The starting design is a nanobody that lays its CDR3 along an exposed strand of a bacterial LUD domain-containing protein. All statements about its structures and binding come from computation, not measurement.

Target sequence: MKPSEMFDPKWVDRFVKAAEAAAATVERIGRSPEALKSALVQAAGETEPVLLAEPDFLPPELFAPFRELSNVITHPDDKQLASVRIGVTDAFAGIARTGSVCVSISKNLGGSVSLFAREHIAVLDARSIVPRPRDLFSNHYFQRERLPENFVLITGPSATADMGELVRGVHGPGRVHILLII

Starting nanobody, numbered sequentially: QVQLVESGGGLVQAGGSLRLSCAASGNIRNVLPMGWYRQTPGSQRELVATIYVRSGNFAGNTNYVDSVKGRFTISGDNAKNTVYLQMSSLKPEDTAVYYCNLAKQSEDIPIIRRYWGQGTQVTVSS

Predicted structure:
């Protein structure tokens, strides 16, 4: 069996169940810029500033209609970073067993959103779901060149992971909403 | 901070053997996997082998790239915080810089970071 070809729809159902058990919310959406915009607007509201971290793993064009909205900030100054309540990132993977989303914190805003925003909306491709956290380190399930040098596993507001106490969720109280592209 | 020190590289004839070592020091709490990657000029780093930490010990699952299965063995020594790569039946295509890598979870914030050694050259002559 080849790496990257190990997608199994049962991991999607397991992921959703685990994420909801960890107090995240999950919404399944179609793969289109308009479906993503509609879901993001519904989740984030229409007038409050929203911080958008540039996608590292999903095609930027999927976010284009949303990015054009006047309340969406992609290059925040320090005041905006400190005050914006809602943030959007993509995710490079999901973990079926724990319901975790995996977010890069290297150069983009992903770390700032994931660590400091009160509400985190993560956009995850269902085809990037792997069974267990350790599968991120296996060529069987995950291509090595796609693994960020620094990343966080977000498991709702509370965390339990196969790797012991791998990740306590986002620091401070938070809401985690996952837009799962089918 | 984590420091990784590789050793054991060198020149060897095809069919020969080498054993690489990677000693980890500094704050090595919450280590997840350790492993070896290799890189030739003009290419990206390729995973060679990893060993997963279970309950603080190197007795976890191992993973290998197909091209080295049956020839390379990864192992660990918990007392020395050291991971080894035993390389046997070496081929000229195994020539590369070999890098030790470690991933660990921070104690203070929920970040997983990957750390790299300086690399050690392995050259297999025909």
């Amino acid at each position: 069996m080849k790496p990257s070809e190990m997608f199994d729809p049962k991991w999607v159902d397991r992921f959703v169940k685990a994420a909801e058990a960890a107090a995240a919310t999950v919404e399944r959406i179609g793969r289109s810029p308009e479906a993503l915009k509609s879901a993001l607007v519904q989740a984030a509201g229409e007038t409050e500033p929203v911080l958008l971290a540039e996608p590292d793993f999903l095609p930027p064009e999927l976010f284009a209609p949303f990015r054009e909205l006047s309340n969406v900030i992609t290059h925040p100054d320090d005041k905006q970073l400190a005050s914006v309540r809602i943030g959007v990132t993509d995710a490079f993977a999901g973990i079926a067993r724990t319901g975790s989303v995996c977010v890069s914190i290297s150069k983009n805003l992903g770390g700032s959103v994931s660590l400091f925003a009160r509400e985190h909306i993560a956009v995850l491709d269902a085809r990037s779901i792997v069974p267990r956290p350790r599968d991120l380190f296996s060529n069987h399930y995950f291509q090595r060149e796609r693994l960020p040098e620094n990343f966080v596993l977000i498991t709702g507001p509370s965390a339990t992971a196969d790797m012991g106490e791998l990740v306590r969720g986002v620091h401070g109280p938070g809401r985690v909403h996952i837009l799962l592209i089918i | 901070q984590v420091q990784l020190v590789e050793s054991g590289g060198g020149l060897v004839q095809a069919g020969g053997s080498l054993r690489l070592s990677c000693a980890a020091s500094g704050n090595i709490r919450n280590v997840l996997p350790m492993g070896w990657y290799r890189q030739t000029p003009g290419s990206q780093r390729e995973l060679v082998a990893t060993i997963y930490v279970r309950s603080g010990n190197f007795a976890g699952n191992t993973n290998y790239v197909d091209s080295v299965k049956g020839r390379f063995t990864i192992s660990g020594d918990n007392a020395k915080n050291t991971v080894y790569l035993q390389m046997s039946s070496l081929k000229p295509e195994d020539t590369a810089v070999y890098y030790c890598n470690l991933a660990k979870q921070s104690e203070d914030i929920p970040i997983i970071r990957r750390y790299w050694g300086q690399g050690t050259q392995v050259t297999v002559s025909s």

Binder Ile112 and Arg114 pair backbone to backbone with target Phe151 and Glu149, and Arg114 also forms a salt bridge with Glu149. Nearby, binder Pro33 and Ala103 rest against target Phe137, while framework residues meet target Arg144.

The first mutant is Y52M+D108Q+I112W. Binder Tyr52 in CDR2 lies against target Arg134, Asp108 grazes target His171, and Ile112 sits on Phe151. It ranks lower than the start, which remains the working design. Met52 and Trp112 keep their predecessors' partners, but the pose shifts and framework Tyr37 leaves Arg144. The bulky indole may fit poorly beside the paired strand.

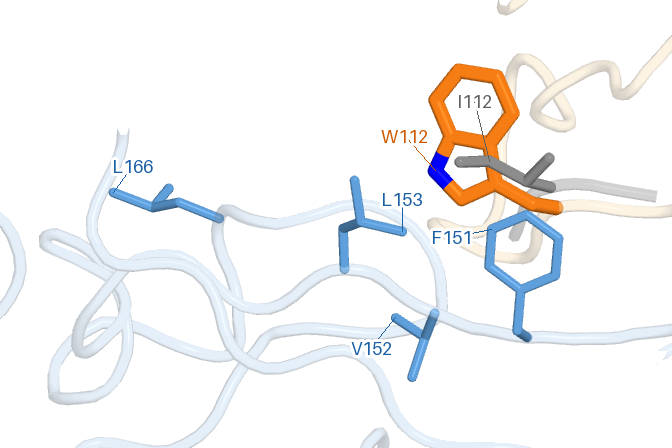
I112W near target Phe151, Val152, Leu153 and Leu166, with the old side chain gray, the new one orange and target residues blue. The close-ups each come from a single predicted structure, whose polar contacts are dashed; the text goes by what most predictions agree on, which may be fewer bonds.

In L32I+P110S+I111V, CDR1's Leu32 starts against target Met163 and Leu166, Pro110 against target Leu115, Val152 and His171, and Ile111 against target Ile105. The predicted effect is positive, and this becomes the working design. Ile32 moves to target Val167, Val111 keeps Ile105, and Ser110 makes only light contacts. Removing proline may let the loop settle, and binder Arg54 no longer sits near the like charge of Arg134.

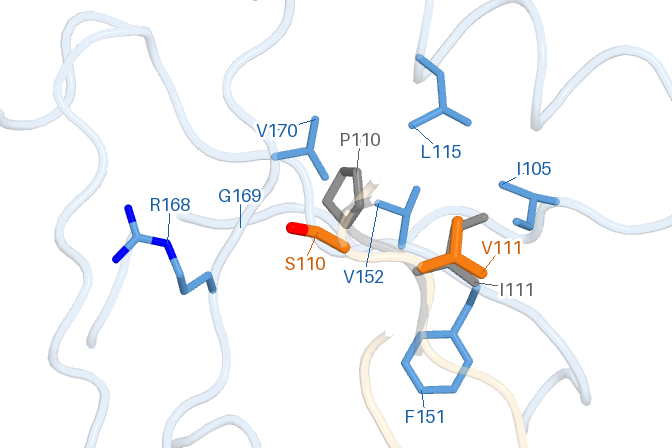
P110S and I111V near target Ile105, Phe151, Val152 and Val170.

P33L+T50I+S110N alters Pro33 and CDR2's Thr50, which touch Phe137 firmly and lightly respectively, along with Ser110. The mutant ranks far lower. Leu33 and Ile50 both contact Phe137, and Asn110 hydrogen-bonds to the backbone of target Leu153. These contacts do not explain the drop, though crowding around Phe137 is possible.

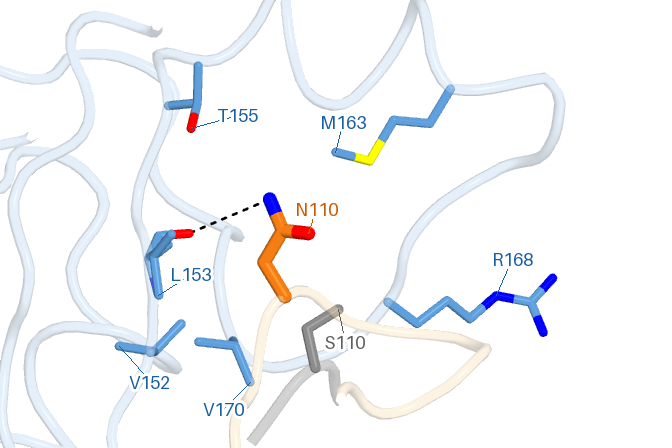
S110N near target Val152, Leu153 and Arg168.

I32L+P33Y+I109F replaces Ile32 on Val167, Pro33 on Phe137, and Ile109, which brushes target Leu115 and Val170. This is predicted to impair binding severely, and no reliable docking emerges. Tyrosine may be too large for the proline's place, but any of the substitutions could contribute.

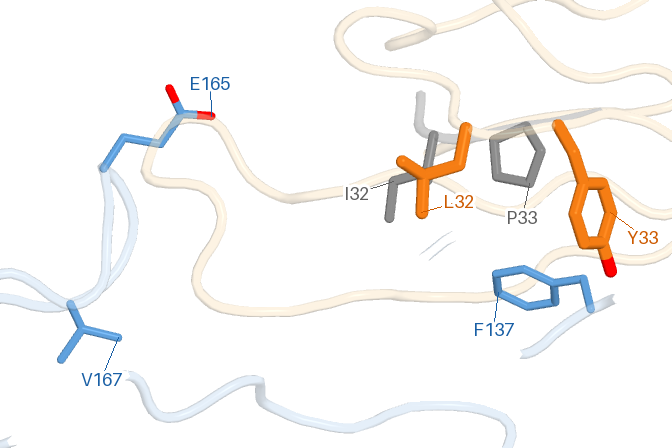
I32L and P33Y near target Phe137, Glu165 and Val167.

A103D+R113P+R114Y changes Ala103 on Phe137, Arg113, which hydrogen-bonds to target Asn150, and Arg114, which engages target Leu147 and Glu149. The combination is predicted to be strongly deleterious, leaving the binder's placement uncertain. Each substitution carries a plausible cost: aspartate puts charge against an aromatic ring, proline constrains the pairing strand, and tyrosine cannot form the salt bridge.

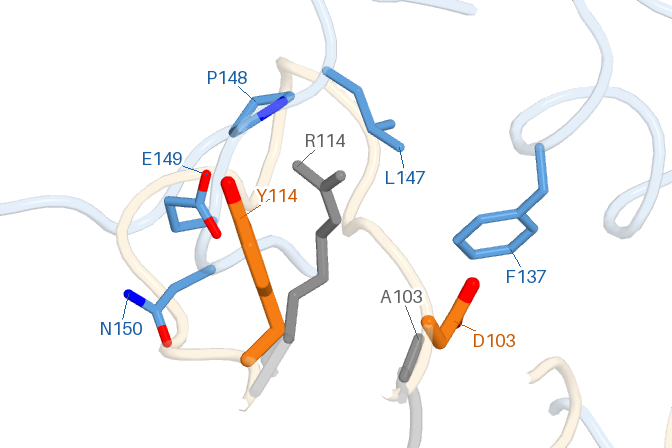
R114Y and A103D near target Phe137, Leu147 and Glu149, with the mutant laid onto the earlier pose.

T50M+Q105L+S110W involves the lightly engaged Thr50 and Ser110, plus CDR3's Gln105, which hydrogen-bonds to the backbone of target Arg168. Here the predicted effect is negative. Trp110 lies against Arg168 and Val170, but Met50 finds no steady partner and Leu105 merely grazes Leu166. The added nonpolar surface apparently does not repay what is disturbed.

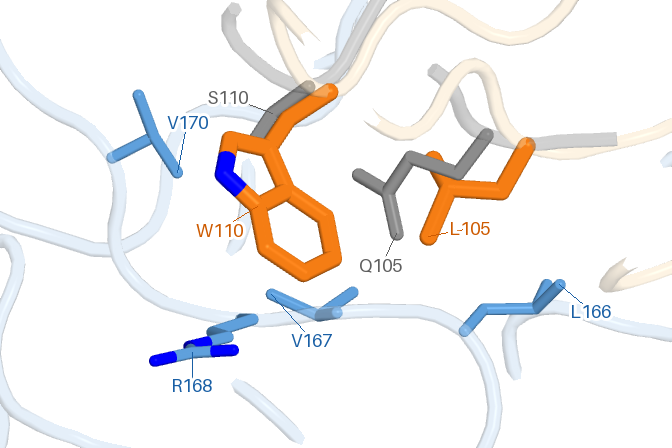
S110W and Q105L near target Leu166, Arg168 and Val170.

Q105S+S110T revisits Gln105 on Arg168 and Ser110 beside Val152. It ranks below the working design. Ser105 has no lasting contact, and Thr110 pairs with the Leu153 backbone, while the pose shifts and Val111 leaves Ile105. Extending the strand pairing is evidently not enough by itself.

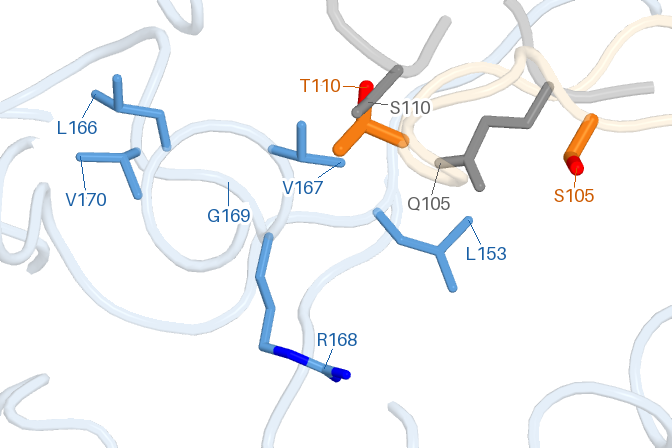
S110T and Q105S near target Leu153, Leu166 and Arg168.

T50M+A103E changes Thr50 and Ala103, both bordering Phe137. It is predicted to diminish binding sharply, and the complex has no dependable arrangement. As with Asp103, a carboxylate probably suits this nonpolar spot badly, although Met50 may share the blame.

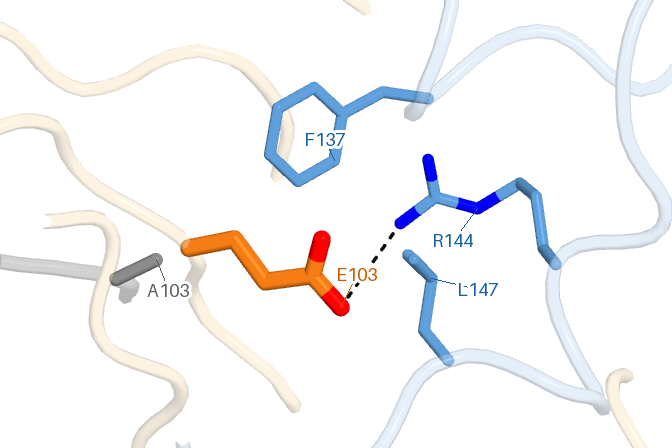
A103E near target Phe137, Arg144 and Leu147.

S106N+D108G+I109G reworks the middle of CDR3, where Ser106 and Asp108 have no steady partners and Ile109 only brushes Leu115 and Val170. The set is predicted to improve binding and is carried forward. In a shifted pose, Asn106 hydrogen-bonds to target Glu165 and the backbone of target Asp162, and both glycines approach Asp162. Flexibility and the loss of a negative charge probably help the loop reach this acidic patch.

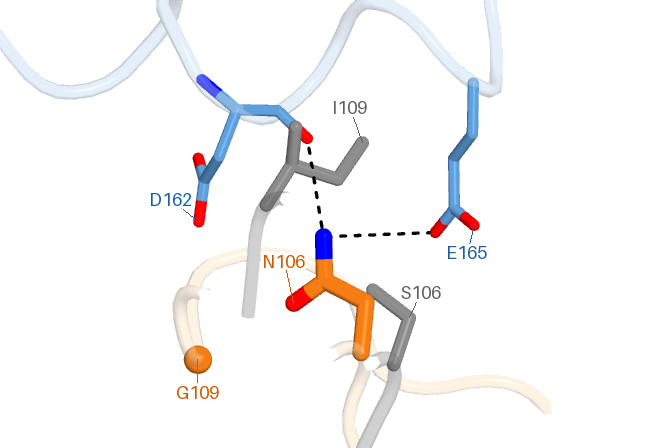
S106N and I109G near target Asp162 and Glu165, with the old binder laid onto the new pose.

Y52F+E107D alters Tyr52, now hydrogen-bonded to Arg134 and target Ser138 and resting on Phe137, and Glu107, which has no steady partner. The pair is predicted to be neutral and is not kept. The pose shifts, Phe52 contacts Arg134, Phe137 and Leu166, and Asp107 stays free. Nonpolar contact may offset the lost hydrogen bonds.

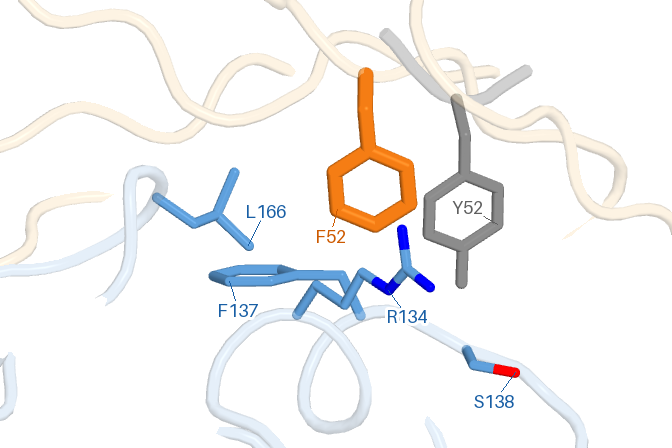
Y52F near target Arg134, Phe137, Ser138 and Leu166.

Y52F+Q105S changes the same tyrosine together with Gln105, which by now has no stable target contact. This mutant ranks higher and becomes the working design. Phe52 rests on Arg134 and Phe137, Ser105 stays unengaged, and framework Tyr37, Gln44 and Leu47 gain contacts with target Arg144, Glu145 and Asn139, respectively. Comparison with the previous mutant suggests that shortening residue 105 helps in this setting, perhaps indirectly.

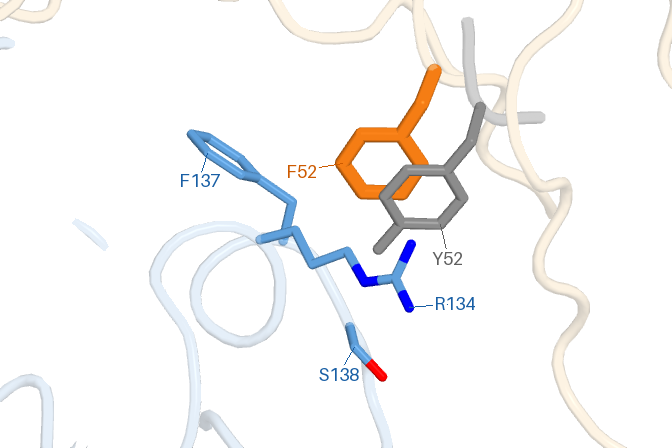
Y52F near target Arg134, Phe137 and Ser138.

P33A+S110T replaces Pro33 on Phe137 and Ser110, which now pairs with Leu153 and hydrogen-bonds to Asp162. The predicted effect is strongly negative. Ala33 loses Phe137, while Thr110 keeps the strand pairing but loses Asp162. Alanine is probably too small to reach the ring, and threonine's extra methyl may disturb the tight loop.

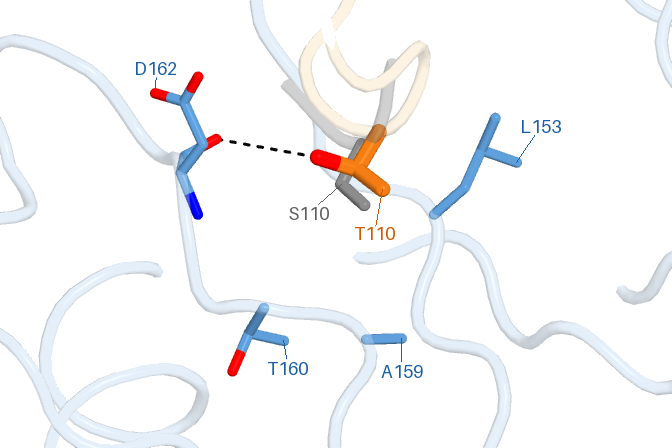
S110T near target Leu153, Ala159, Thr160 and Asp162.

F52T+N106Y+I112V changes Phe52 on Arg134 and Phe137, Asn106 on Asp162 and Glu165, and Ile112 on Phe151 and Leu153. It ranks much lower, with no trustworthy binding mode. Shrinking two nonpolar contacts while replacing a compact hydrogen-bonding amide probably weakens several anchors at once.

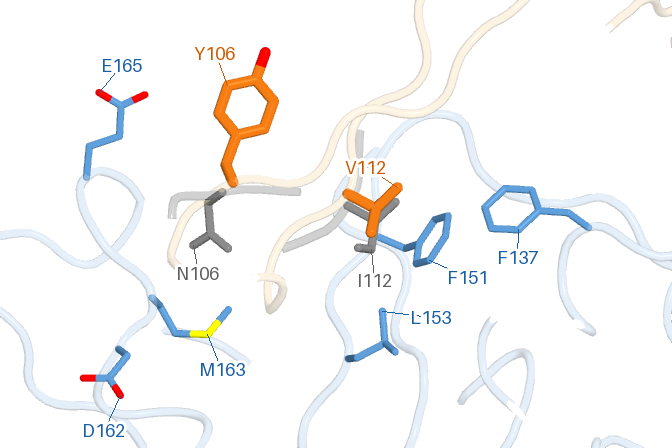
I112V and N106Y near target Phe151, Leu153, Asp162 and Glu165.

F52Y+A103I+N106K alters Phe52 and Ala103 around Phe137, and Asn106 at the acidic patch. It is predicted to impair binding greatly, and the model cannot place the binder with confidence. Tyr52 was tolerated earlier, so crowding by Ile103 or a poor fit of Lys106, despite its complementary charge, seems likelier.

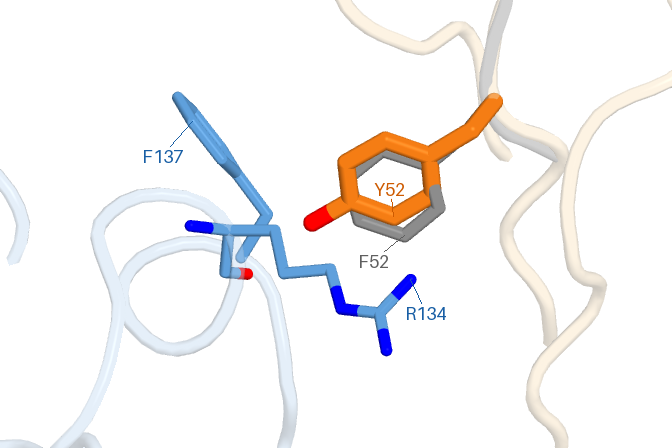
F52Y near target Arg134 and Phe137, with the mutant laid onto the earlier pose.

I32Y+S110W+V111T replaces Ile32, now on Phe137, Ser110 on Leu153 and Asp162, and Val111 on Val152 and Leu166. The changes are predicted to be highly deleterious. Tyr32 keeps Phe137 and Trp110 reaches Leu115, Val152 and His171, but Thr111 loses Leu166, and neither Trp110 nor Asn106 bonds to Asp162. The tryptophan probably pushes the loop off the acidic patch.

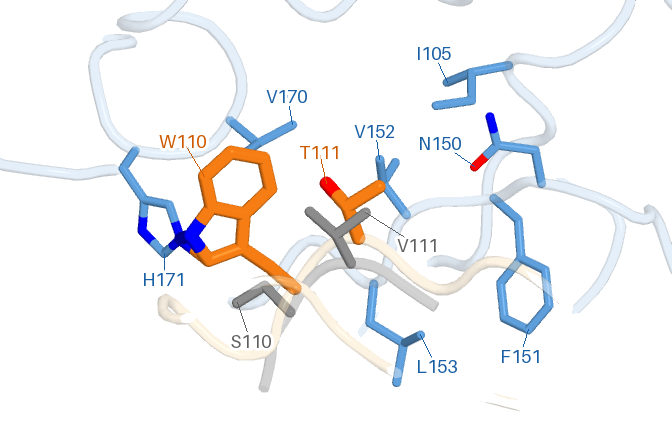
S110W and V111T near target Val152, Leu153, Val170 and His171.

The best design therefore carries L32I+Y52F+Q105S+S106N+D108G+I109G+P110S+I111V. It ranks far higher than the start, with a moderately confident predicted interface.

Final sequence: QVQLVESGGGLVQAGGSLRLSCAASGNIRNVIPMGWYRQTPGSQRELVATIFVRSGNFAGNTNYVDSVKGRFTISGDNAKNTVYLQMSSLKPEDTAVYYCNLAKSNEGGSVIRRYWGQGTQVTVSS

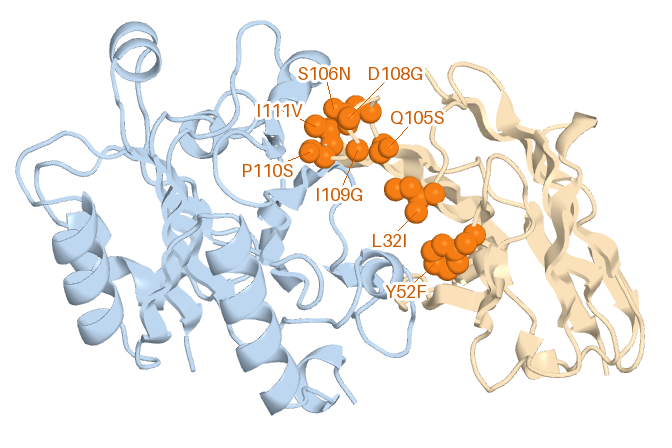
The final complex, with the target pale blue, the binder pale orange and side chains that differ from the start as orange spheres.

For this target, the predictions favor a CDR3 that pairs with the strand running from Glu149 to Leu153. Binder Val111 and Ile112 supply medium-sized nonpolar side chains, Arg113 bonds to target Asn150, and Arg114 and Trp116 hold target Glu149. Target Asp162 is best met by a compact loop of Asn106, Gly108, Gly109 and Ser110, offering side-chain and backbone hydrogen bonds. Target Phe137 suits a snug nonpolar cradle of Ile32, Pro33, Phe52 and Ala103, with the framework leaning on target Arg144.

Most substitutions were tested in groups, so individual preferences remain inferences. The modelled outcomes argue against replacing binder Pro33, adding charge or bulk at 103, placing large residues at 106, using anything larger than serine at 110, or disrupting the strand from 112 to 114.